A phenylalanine in a loop near the N-terminus was the only aromatic residue in the patch of target considered here, with acidic, basic and leucine side chains on the neighboring helices. The target was the exodeoxyribonuclease 7 small subunit from Chloroflexota, possibly just one domain of it, and the binder was a 112-residue nanobody (VHH). All structures were models of the complex, and all outcomes were predicted from them rather than measured.

Target sequence: MSDTSANSFDGLSFEDAYTELEKLVARLESGELTLEQSVDVFERGRGLTAYCQQLLDAASLRVDQIADDGGLSPHA

Starting nanobody: EVQLVESGGGLVQAGGSLRLSCVASGIDVELNSTAWYRQPPGNERDWVATISPTSASYADSVKGRFTVSRDNAKNTLYLQMNSLEPEDTATYYCWDLLNNIWGQGTLVTVSS

Predicted starting complex, target first:
Amino acid sequence: MSDTSANSFDGLSFEDAYTELEKLVARLESGELTLEQSVDVFERGRGLTAYCQQLLDAASLRVDQIADDGGLSPHA
Amino acid sequence: EVQLVESGGGLVQAGGSLRLSCVASGIDVELNSTAWYRQPPGNERDWVATISPTSASYADSVKGRFTVSRDNAKNTLYLQMNSLEPEDTATYYCWDLLNNIWGQGTLVTVSS
Repeated sequence: MSDTSANSFDGLSFEDAYTELEKLVARLESGELTLEQSVDVFERGRGLTAYCQQLLDAASLRVDQIADDGGLSPHA
Repeated sequence: EVQLVESGGGLVQAGGSLRLSCVASGIDVELNSTAWYRQPPGNERDWVATISPTSASYADSVKGRFTVSRDNAKNTLYLQMNSLEPEDTATYYCWDLLNNIWGQGTLVTVSS
């Protein structure tokens, strides 16, 4: 069990996470990073992308549950 | 480069208050997302609060007692801690999300 890799994006909204991702992409495009710095920035960007996707998935699930509850609208 | 320096920790009685500071260089606290974490003795680092350009958020355990803020002119973040409890005893760190940089930490001890 490796809980020590905890998500360090706690408390960040989707909008703020997206803004931080844009900043990381701009750094990658700048051409000013060493190879080691570029790998670190890329991995941070992958983490933020996954975080954003987790938030979108949670929102999508809630929309589906509301539709199932709200009118008992059968999907058949 | 990017550097964060925490200060303001110390010994305080339960029920007391303390304000921590995090002076930043190499980033602009107004434009970056920064967080406070704490590490109680012998335990893992726990999230406390995050301040972003647009909002602030808090862990349930500190909500209503702690307030995060910033002074853009001084490029400094603050954590105001009120109604302190012995369980708040920890080393408190500030953290810059964009660069993944941690400060050195400042120790807060709350005696009962």

Numbering runs sequentially along each chain and follows no antibody scheme. Every mutation was made in the binder, and each trial was compared with the parent sequence, meaning the best design up to that point. The starting nanobody could not be placed on the target with confidence.

## Trial 1: CDR2 position 52

With p.Ser52Ile, predicted affinity fell below that of the parent sequence. A small hydroxyl side chain gave way to a branched hydrophobic one. Neither design had a dependable binding mode, so no contact could account for the drop. Ser52 stayed.

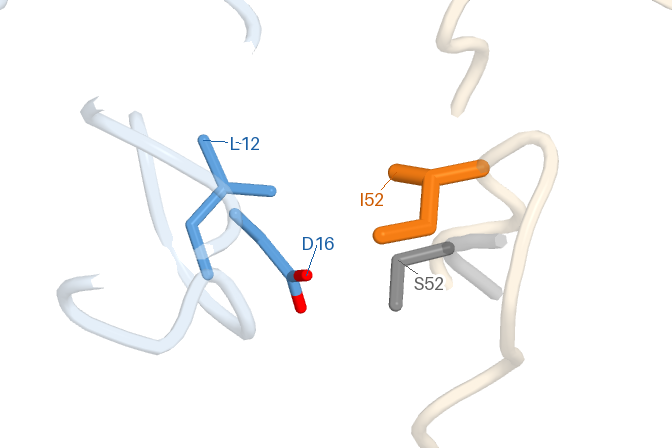
Binder p.Ser52Ile near target Leu12 and Asp16, with the old side chain in gray, the new one in orange and target residues in blue. Here and below, any dashes link polar atoms that lie close in one sampled model; only those that persist from model to model count as bonds in the text.

## Trial 2: CDR1 position 31

Predicted binding after p.Leu31Thr remained comparable. Threonine is shorter and more polar than leucine, but the nanobody's placement was uncertain with either, leaving no contacts to compare. The mutation was not kept.

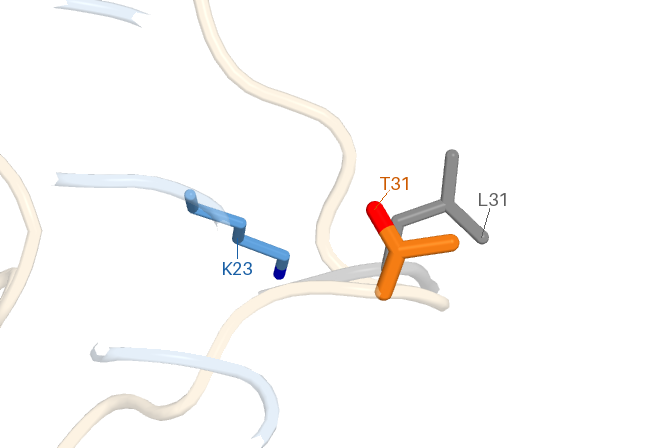
Binder p.Leu31Thr near target Lys23.

## Trial 3: CDR2 position 54

The call for p.Thr54Ser was that predicted binding stayed flat. This conservative swap removed a methyl group and kept the hydroxyl. The complex remained poorly defined, and the parent sequence was unchanged.

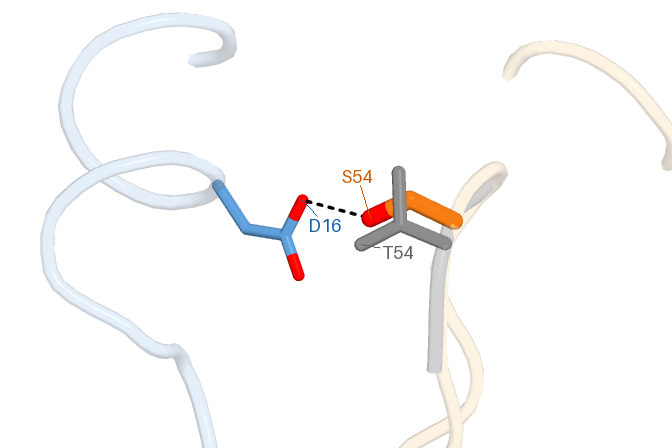
Binder p.Thr54Ser near target Asp16.

## Trial 4: CDR3 position 98

Given p.Leu98Lys, the nanobody was expected to bind the target worse. A hydrophobic side chain became a flexible, positively charged one. With no trustworthy orientation before or after, the cause could not be traced to a contact. Leu98 was retained.

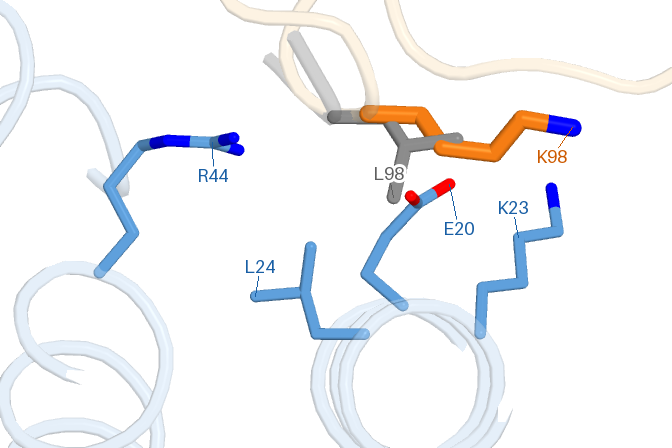
Binder p.Leu98Lys near target Glu20, Lys23, Leu24 and Arg44.

## Trial 5: positions 54, 57 and 99

Applied together, p.Thr54Ser + p.Ser57Gly + p.Asn99Tyr yielded a tighter predicted binder, and a well-defined complex emerged. In CDR2, Ser54 hydrogen-bonded to target Asp16 through both backbone and side chain, while Gly57 just grazed target Gly11. In CDR3, Tyr99 lay against target Arg27.

Backbone amides and hydroxyls suit a carboxylate, glycine leaves room for a close approach, and an aromatic ring offers arginine a broad surface. The serine swap had been neutral alone, which pointed toward the other mutations or the combination, but this trial could not divide the credit. All three entered the parent sequence.

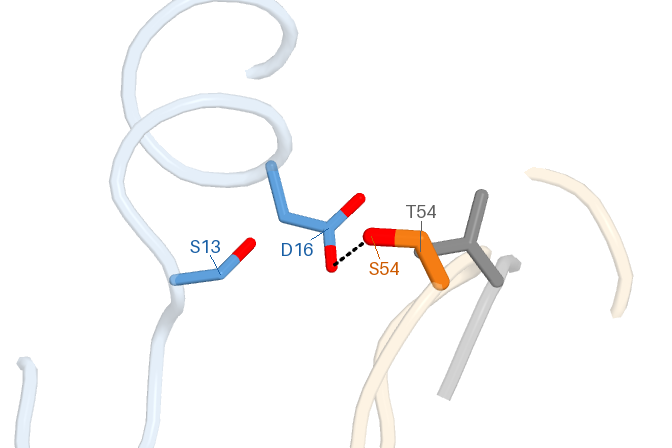
Binder p.Thr54Ser, one of this trial's mutations, near target Ser13 and Asp16.

## Trial 6: CDR3 position 100

With p.Asn100Arg in place, the target was predicted to be engaged worse than by the parent sequence. Asn100 had rested against target Arg44, and the variant no longer settled into a reliable orientation. A long, positive side chain beside another arginine may have brought repulsion or crowding. Asn100 stayed.

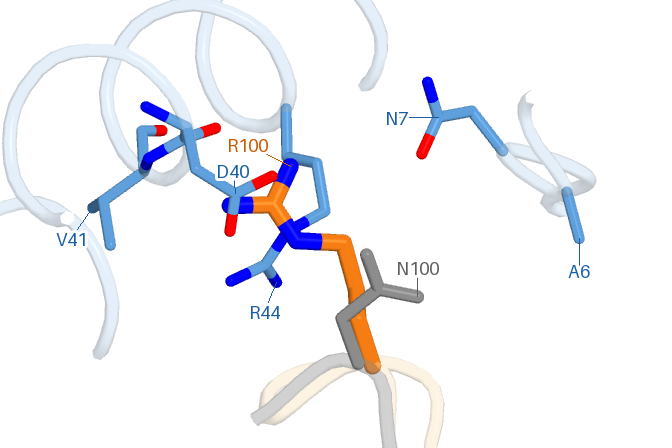
Binder p.Asn100Arg, laid onto the earlier design's pose, near target Asn7, Asp40, Val41 and Arg44.

## Trial 7: CDR3 position 95

Predicted affinity diminished with p.Trp95His. Trp95 had only brushed target Ala6 and Ser8, yet with histidine the binding mode became uncertain. Such light contact hardly explained the loss, and the larger ring may instead have supported the nanobody's own loops. The mutation was dropped.

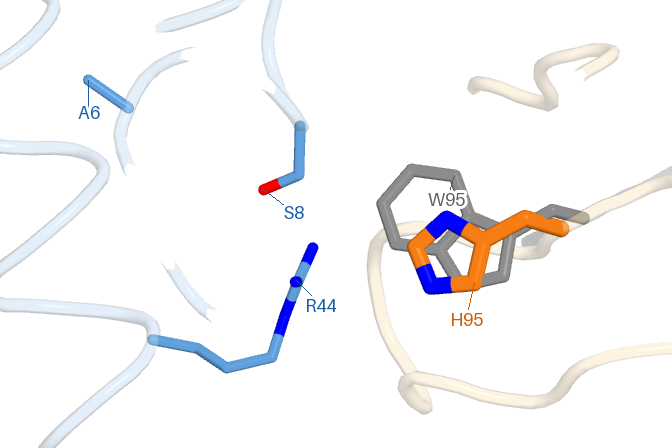
Binder p.Trp95His near target Ala6, Ser8 and Arg44.

## Trial 8: CDR1 position 34

Modeled binding improved after p.Thr34Phe. Neither threonine nor phenylalanine made lasting contact with the target, although binder Ser52 gained a hydrogen bond to target Asp16. The effect was probably indirect, perhaps because the ring filled space within the nanobody and steadied its binding loops. Phe34 was carried forward.

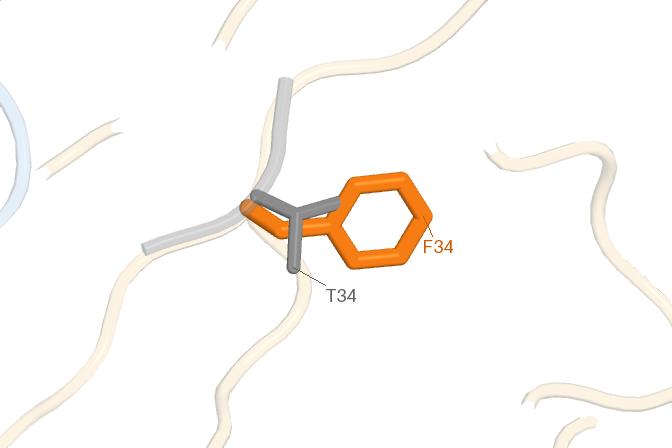
Binder p.Thr34Phe, with no target residue close enough to be drawn.

## Trial 9: CDR2 position 53

For p.Pro53Asp, the prediction was that binding went sharply down. Proline and aspartate both made only glancing contact with target Asp16, but binder Asn32 lost its hydrogen bond to target Lys23. A new carboxylate beside Asp16 was a plausible source of repulsion, and the change may also have disturbed neighboring CDR1. Pro53 remained.

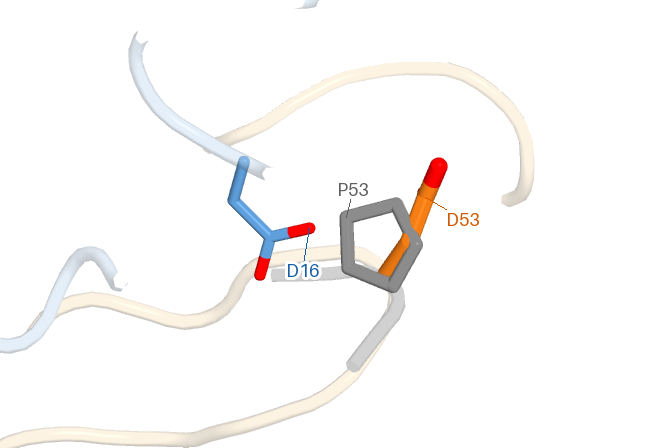
Binder p.Pro53Asp near target Asp16.

## Trial 10: CDR3 position 98

A binder carrying p.Leu98Phe was predicted to bind less well. Leu98 had packed against target Lys23, Leu24 and Arg27, with its backbone hydrogen-bonded to Arg27 and Arg44. Phenylalanine preserved the packing and the bond to Arg27 but lost the bond to Arg44.

The ring may have nudged the backbone out of position. Together with the earlier lysine result, this suggested a preference for a medium-sized, uncharged side chain. Leucine was kept.

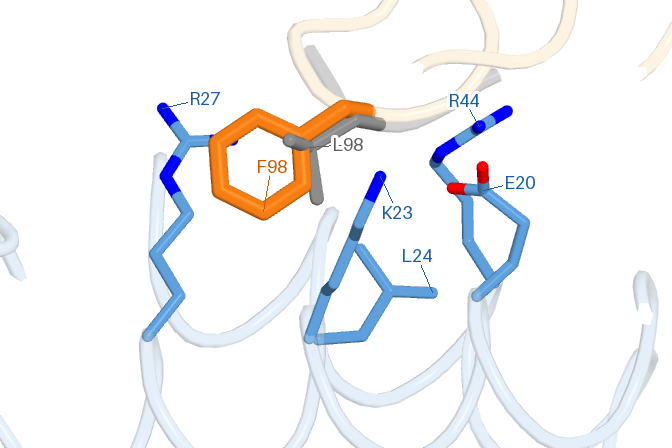
Binder p.Leu98Phe near target Glu20, Lys23, Leu24, Arg27 and Arg44.

## Trial 11: positions 57, 97 and 100

The combination p.Gly57Pro + p.Leu97Ile + p.Asn100Gln yielded a far looser predicted binder. In the parent sequence, CDR2 Gly57 skimmed target Gly11. In CDR3, Leu97 packed against target Phe9 and Glu20 and bonded to Arg44 through its backbone, while Asn100 hydrogen-bonded to target Asp40 and leaned on Arg44.

The variant could not be positioned reliably. Proline restricts the backbone, isoleucine branches closer to it than leucine does, and glutamine reaches farther than asparagine. Any of these could have spoiled the fit, so none could be singled out. All were discarded.

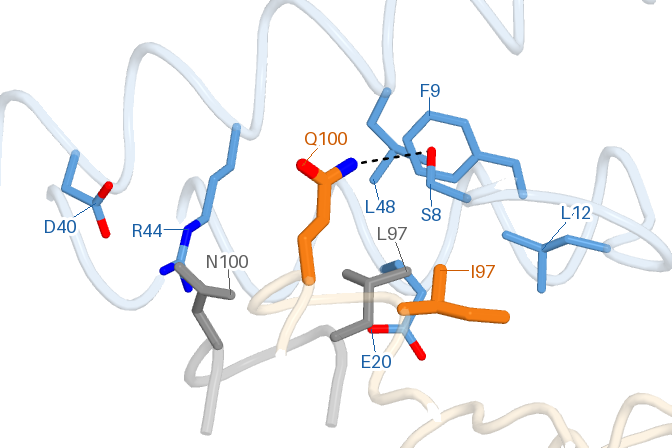
Binder p.Leu97Ile + p.Asn100Gln near target Phe9, Leu12, Glu20, Asp40, Arg44 and Leu48.

## Trial 12: CDR1 position 33

With p.Ser33Tyr, modeled engagement of the target was worse than in the parent sequence. Ser33 had sat against target Glu20, hydrogen-bonding to it through backbone and side chain. Tyrosine gave up those bonds, packed against target Phe9, Leu12 and Glu20, and bonded to the backbone of Ser8.

Other contacts shifted too. Binder Thr50 switched its hydrogen bond from the target's Asp10 backbone to that of Ser8, binder Tyr37 lost its bond to the Ser8 backbone, and binder Trp47 came away from target Gly11. The added packing apparently did not repay these changes, and Ser33 stayed.

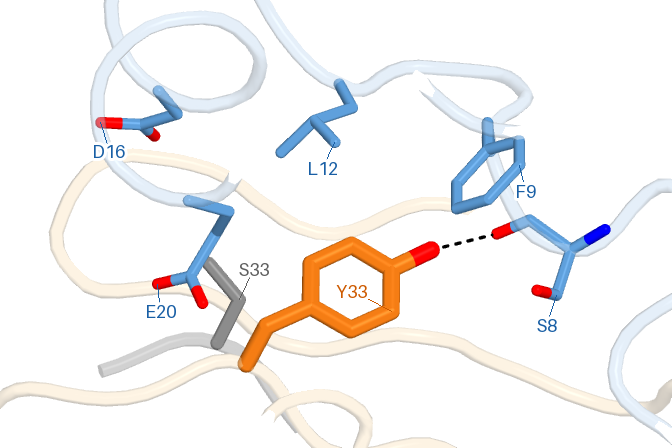
Binder p.Ser33Tyr near target Ser8, Phe9, Leu12, Asp16 and Glu20.

## Trial 13: CDR2 position 52

Predicted affinity rose over the parent sequence with p.Ser52Ala. Serine had both hydrogen-bonded to and packed against target Asp16, and alanine kept only the packing. However, binder Ser55 now lay against target Ser13, bonded to its backbone, and used its own backbone to bond to Asp16.

Removing the hydroxyl seemed to let the rest of the loop seat better. The earlier loss with isoleucine suggested that small size mattered as well as nonpolar character. Ala52 joined the parent sequence.

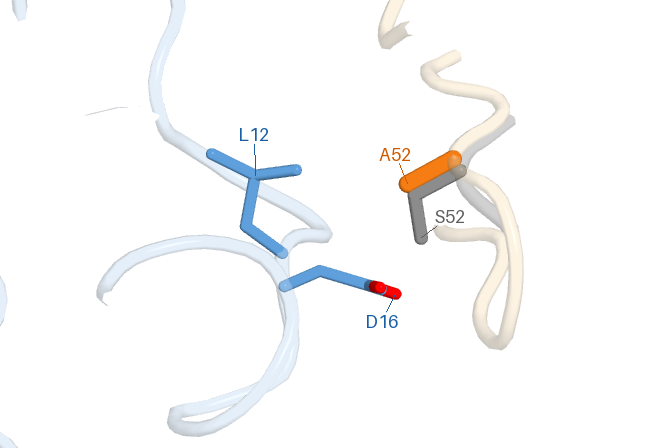
Binder p.Ser52Ala near target Leu12 and Asp16.

## Trial 14: CDR2 position 54

After p.Ser54Thr, which restored the starting residue, computed binding remained comparable. Threonine made the same backbone and side-chain hydrogen bonds to target Asp16 as serine. As in trial 3, the methyl group seemed to make little difference. Ser54 was left in place.

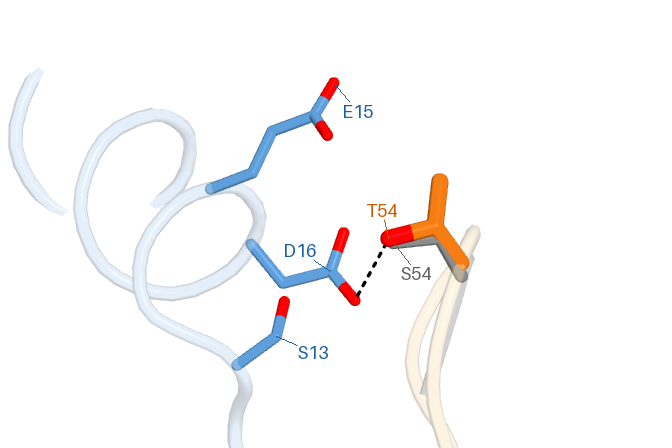
Binder p.Ser54Thr near target Ser13, Glu15 and Asp16.

## Trial 15: CDR2 position 50

The call for p.Thr50Asn was that predicted binding went up. Thr50 had hydrogen-bonded to the backbone of target Asp10 and packed against Gly11 and Leu12. Asparagine bonded to the backbones of both Ser8 and Asp10 and packed against Phe9 and Leu12.

Binder Trp47 also came to rest on target Ser8, and binder Ala52 and Ser55 on target Leu12. An amide can donate and accept hydrogen bonds, which probably suited the exposed backbone of this loop and drew the surfaces together. Asn50 was carried forward.

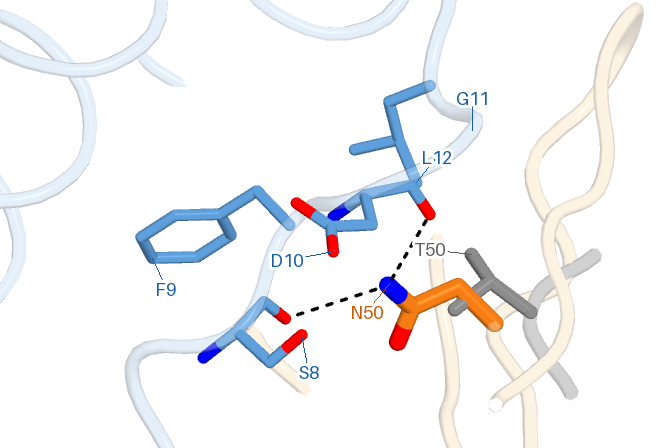
Binder p.Thr50Asn near target Ser8, Phe9, Asp10, Gly11 and Leu12.

## Trial 16: CDR2 position 57

Given p.Gly57Ser, a return to the starting residue, the nanobody was expected to bind much worse. Gly57 had made only faint contact with target Asp10 and Gly11. Serine bonded to the Asp10 backbone and pressed against Gly11, and binder Ser54 gained a hydrogen bond to target Ser13.

Meanwhile, binder Trp47 lost its packing on target Asp10, and binder Ser55 lost its packing on target Leu12 and Ser13. Even a small side chain seemed to prop the surfaces apart despite the new bonds. This suggested that glycine had contributed in trial 5, and it was retained.

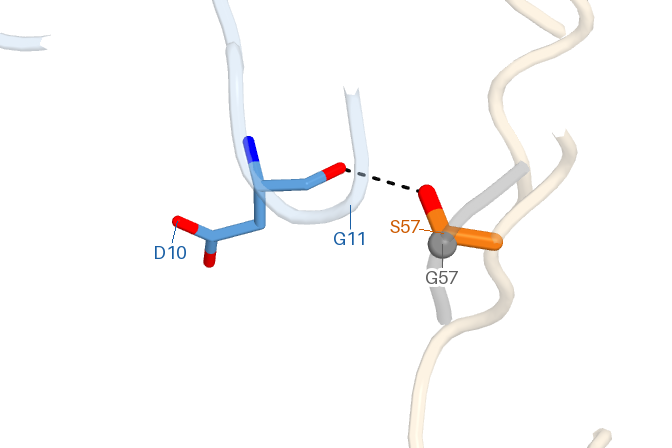
Binder p.Gly57Ser near target Asp10 and Gly11.

## Trial 17: CDR2 position 52

Applied to this binder, p.Ala52Ser yielded a looser predicted complex. Alanine had packed against target Leu12 and Asp16, whereas serine touched only Asp16. Binder Ser55 gained a hydrogen bond to the backbone of target Gly11 but no longer rested on Leu12 or Ser13. As in trial 13, alanine appeared to seat this loop better, and it stayed.

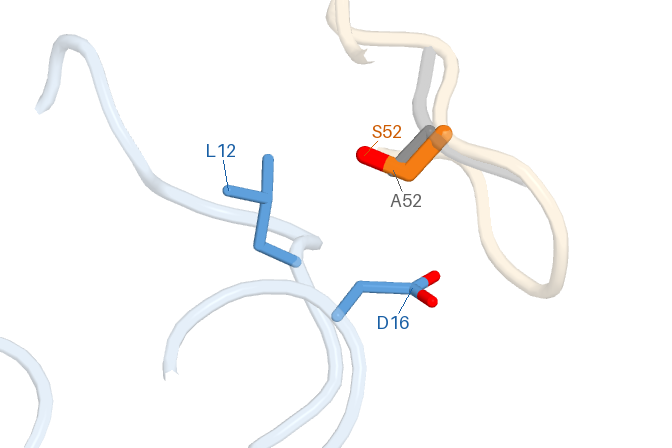
Binder p.Ala52Ser near target Leu12 and Asp16.

## Trial 18: positions 31, 52 and 53

With p.Leu31Thr + p.Ala52Ser + p.Pro53Val in place, the target was predicted to be engaged about as well as by the parent sequence. CDR1 position 31 kept its backbone hydrogen bond to target Lys23, an interaction that needs no particular side chain. In CDR2, Ser52 packed against target Leu12 and Asp16 as alanine had, and Val53 grazed Asp16 as proline had.

Serine alone had lost the Leu12 contact, so the accompanying mutations may have compensated, though their roles were not separated. The tolerance of valine suggested that the problem in trial 9 lay more with aspartate than with losing proline. None of these mutations was kept.

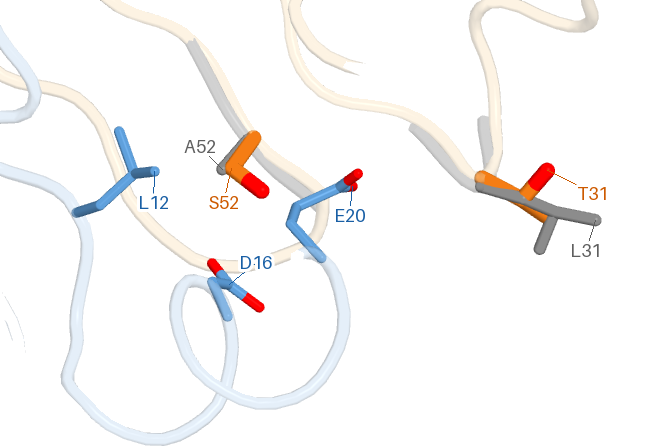
Binder p.Ala52Ser + p.Leu31Thr near target Leu12, Asp16 and Glu20.

## The best design

The best design came from trial 15 and carried p.Thr34Phe + p.Thr50Asn + p.Ser52Ala + p.Thr54Ser + p.Ser57Gly + p.Asn99Tyr. It was predicted to bind far better than the starting nanobody, with a confidently modeled interface.

Final sequence: EVQLVESGGGLVQAGGSLRLSCVASGIDVELNSFAWYRQPPGNERDWVANIAPSSAGYADSVKGRFTVSRDNAKNTLYLQMNSLEPEDTATYYCWDLLYNIWGQGTLVTVSS

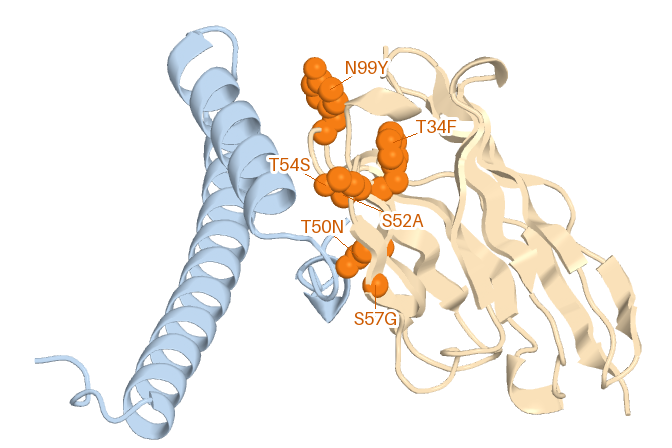
The whole final complex, with the target in pale blue, the binder in pale orange and the side chains that differ from the start as orange spheres.

## What the predictions favored

Along the target loop from Ser8 to Ser13, the predictions favored a close fit. Binder Asn50 supplied an amide for the loop's backbone, framework Trp47 packed against Ser8 and Asp10, and position 57 did best as glycine. A small nonpolar residue at binder position 52 suited target Leu12, although serine was tolerated in one combination.

The target's acidic residues were met by small hydroxyl side chains and backbone groups. Binder Ser55 and either serine or threonine at position 54 engaged Asp16, while binder Ser33 engaged Glu20. Nearby, the backbone of binder position 31 and the side chain of Asn32 bonded to target Lys23.

In CDR3, the favored design used uncharged side chains. Leu97 lay against target Phe9 and Glu20, Leu98 against Lys23 and Arg27, and Tyr99 against Arg27, while Asn100 bonded to target Asp40. The backbone of this binder loop held target Arg27 and Arg44. Binder Phe34 and Trp95 were also preferred despite little or no direct contact.

The predictions disfavored negative charge at binder position 53, positive charge at 98 or 100, and extra bulk at 33, 52, 57 or 98. An added hydrogen bond or a larger side chain did not pay when it displaced neighboring contacts.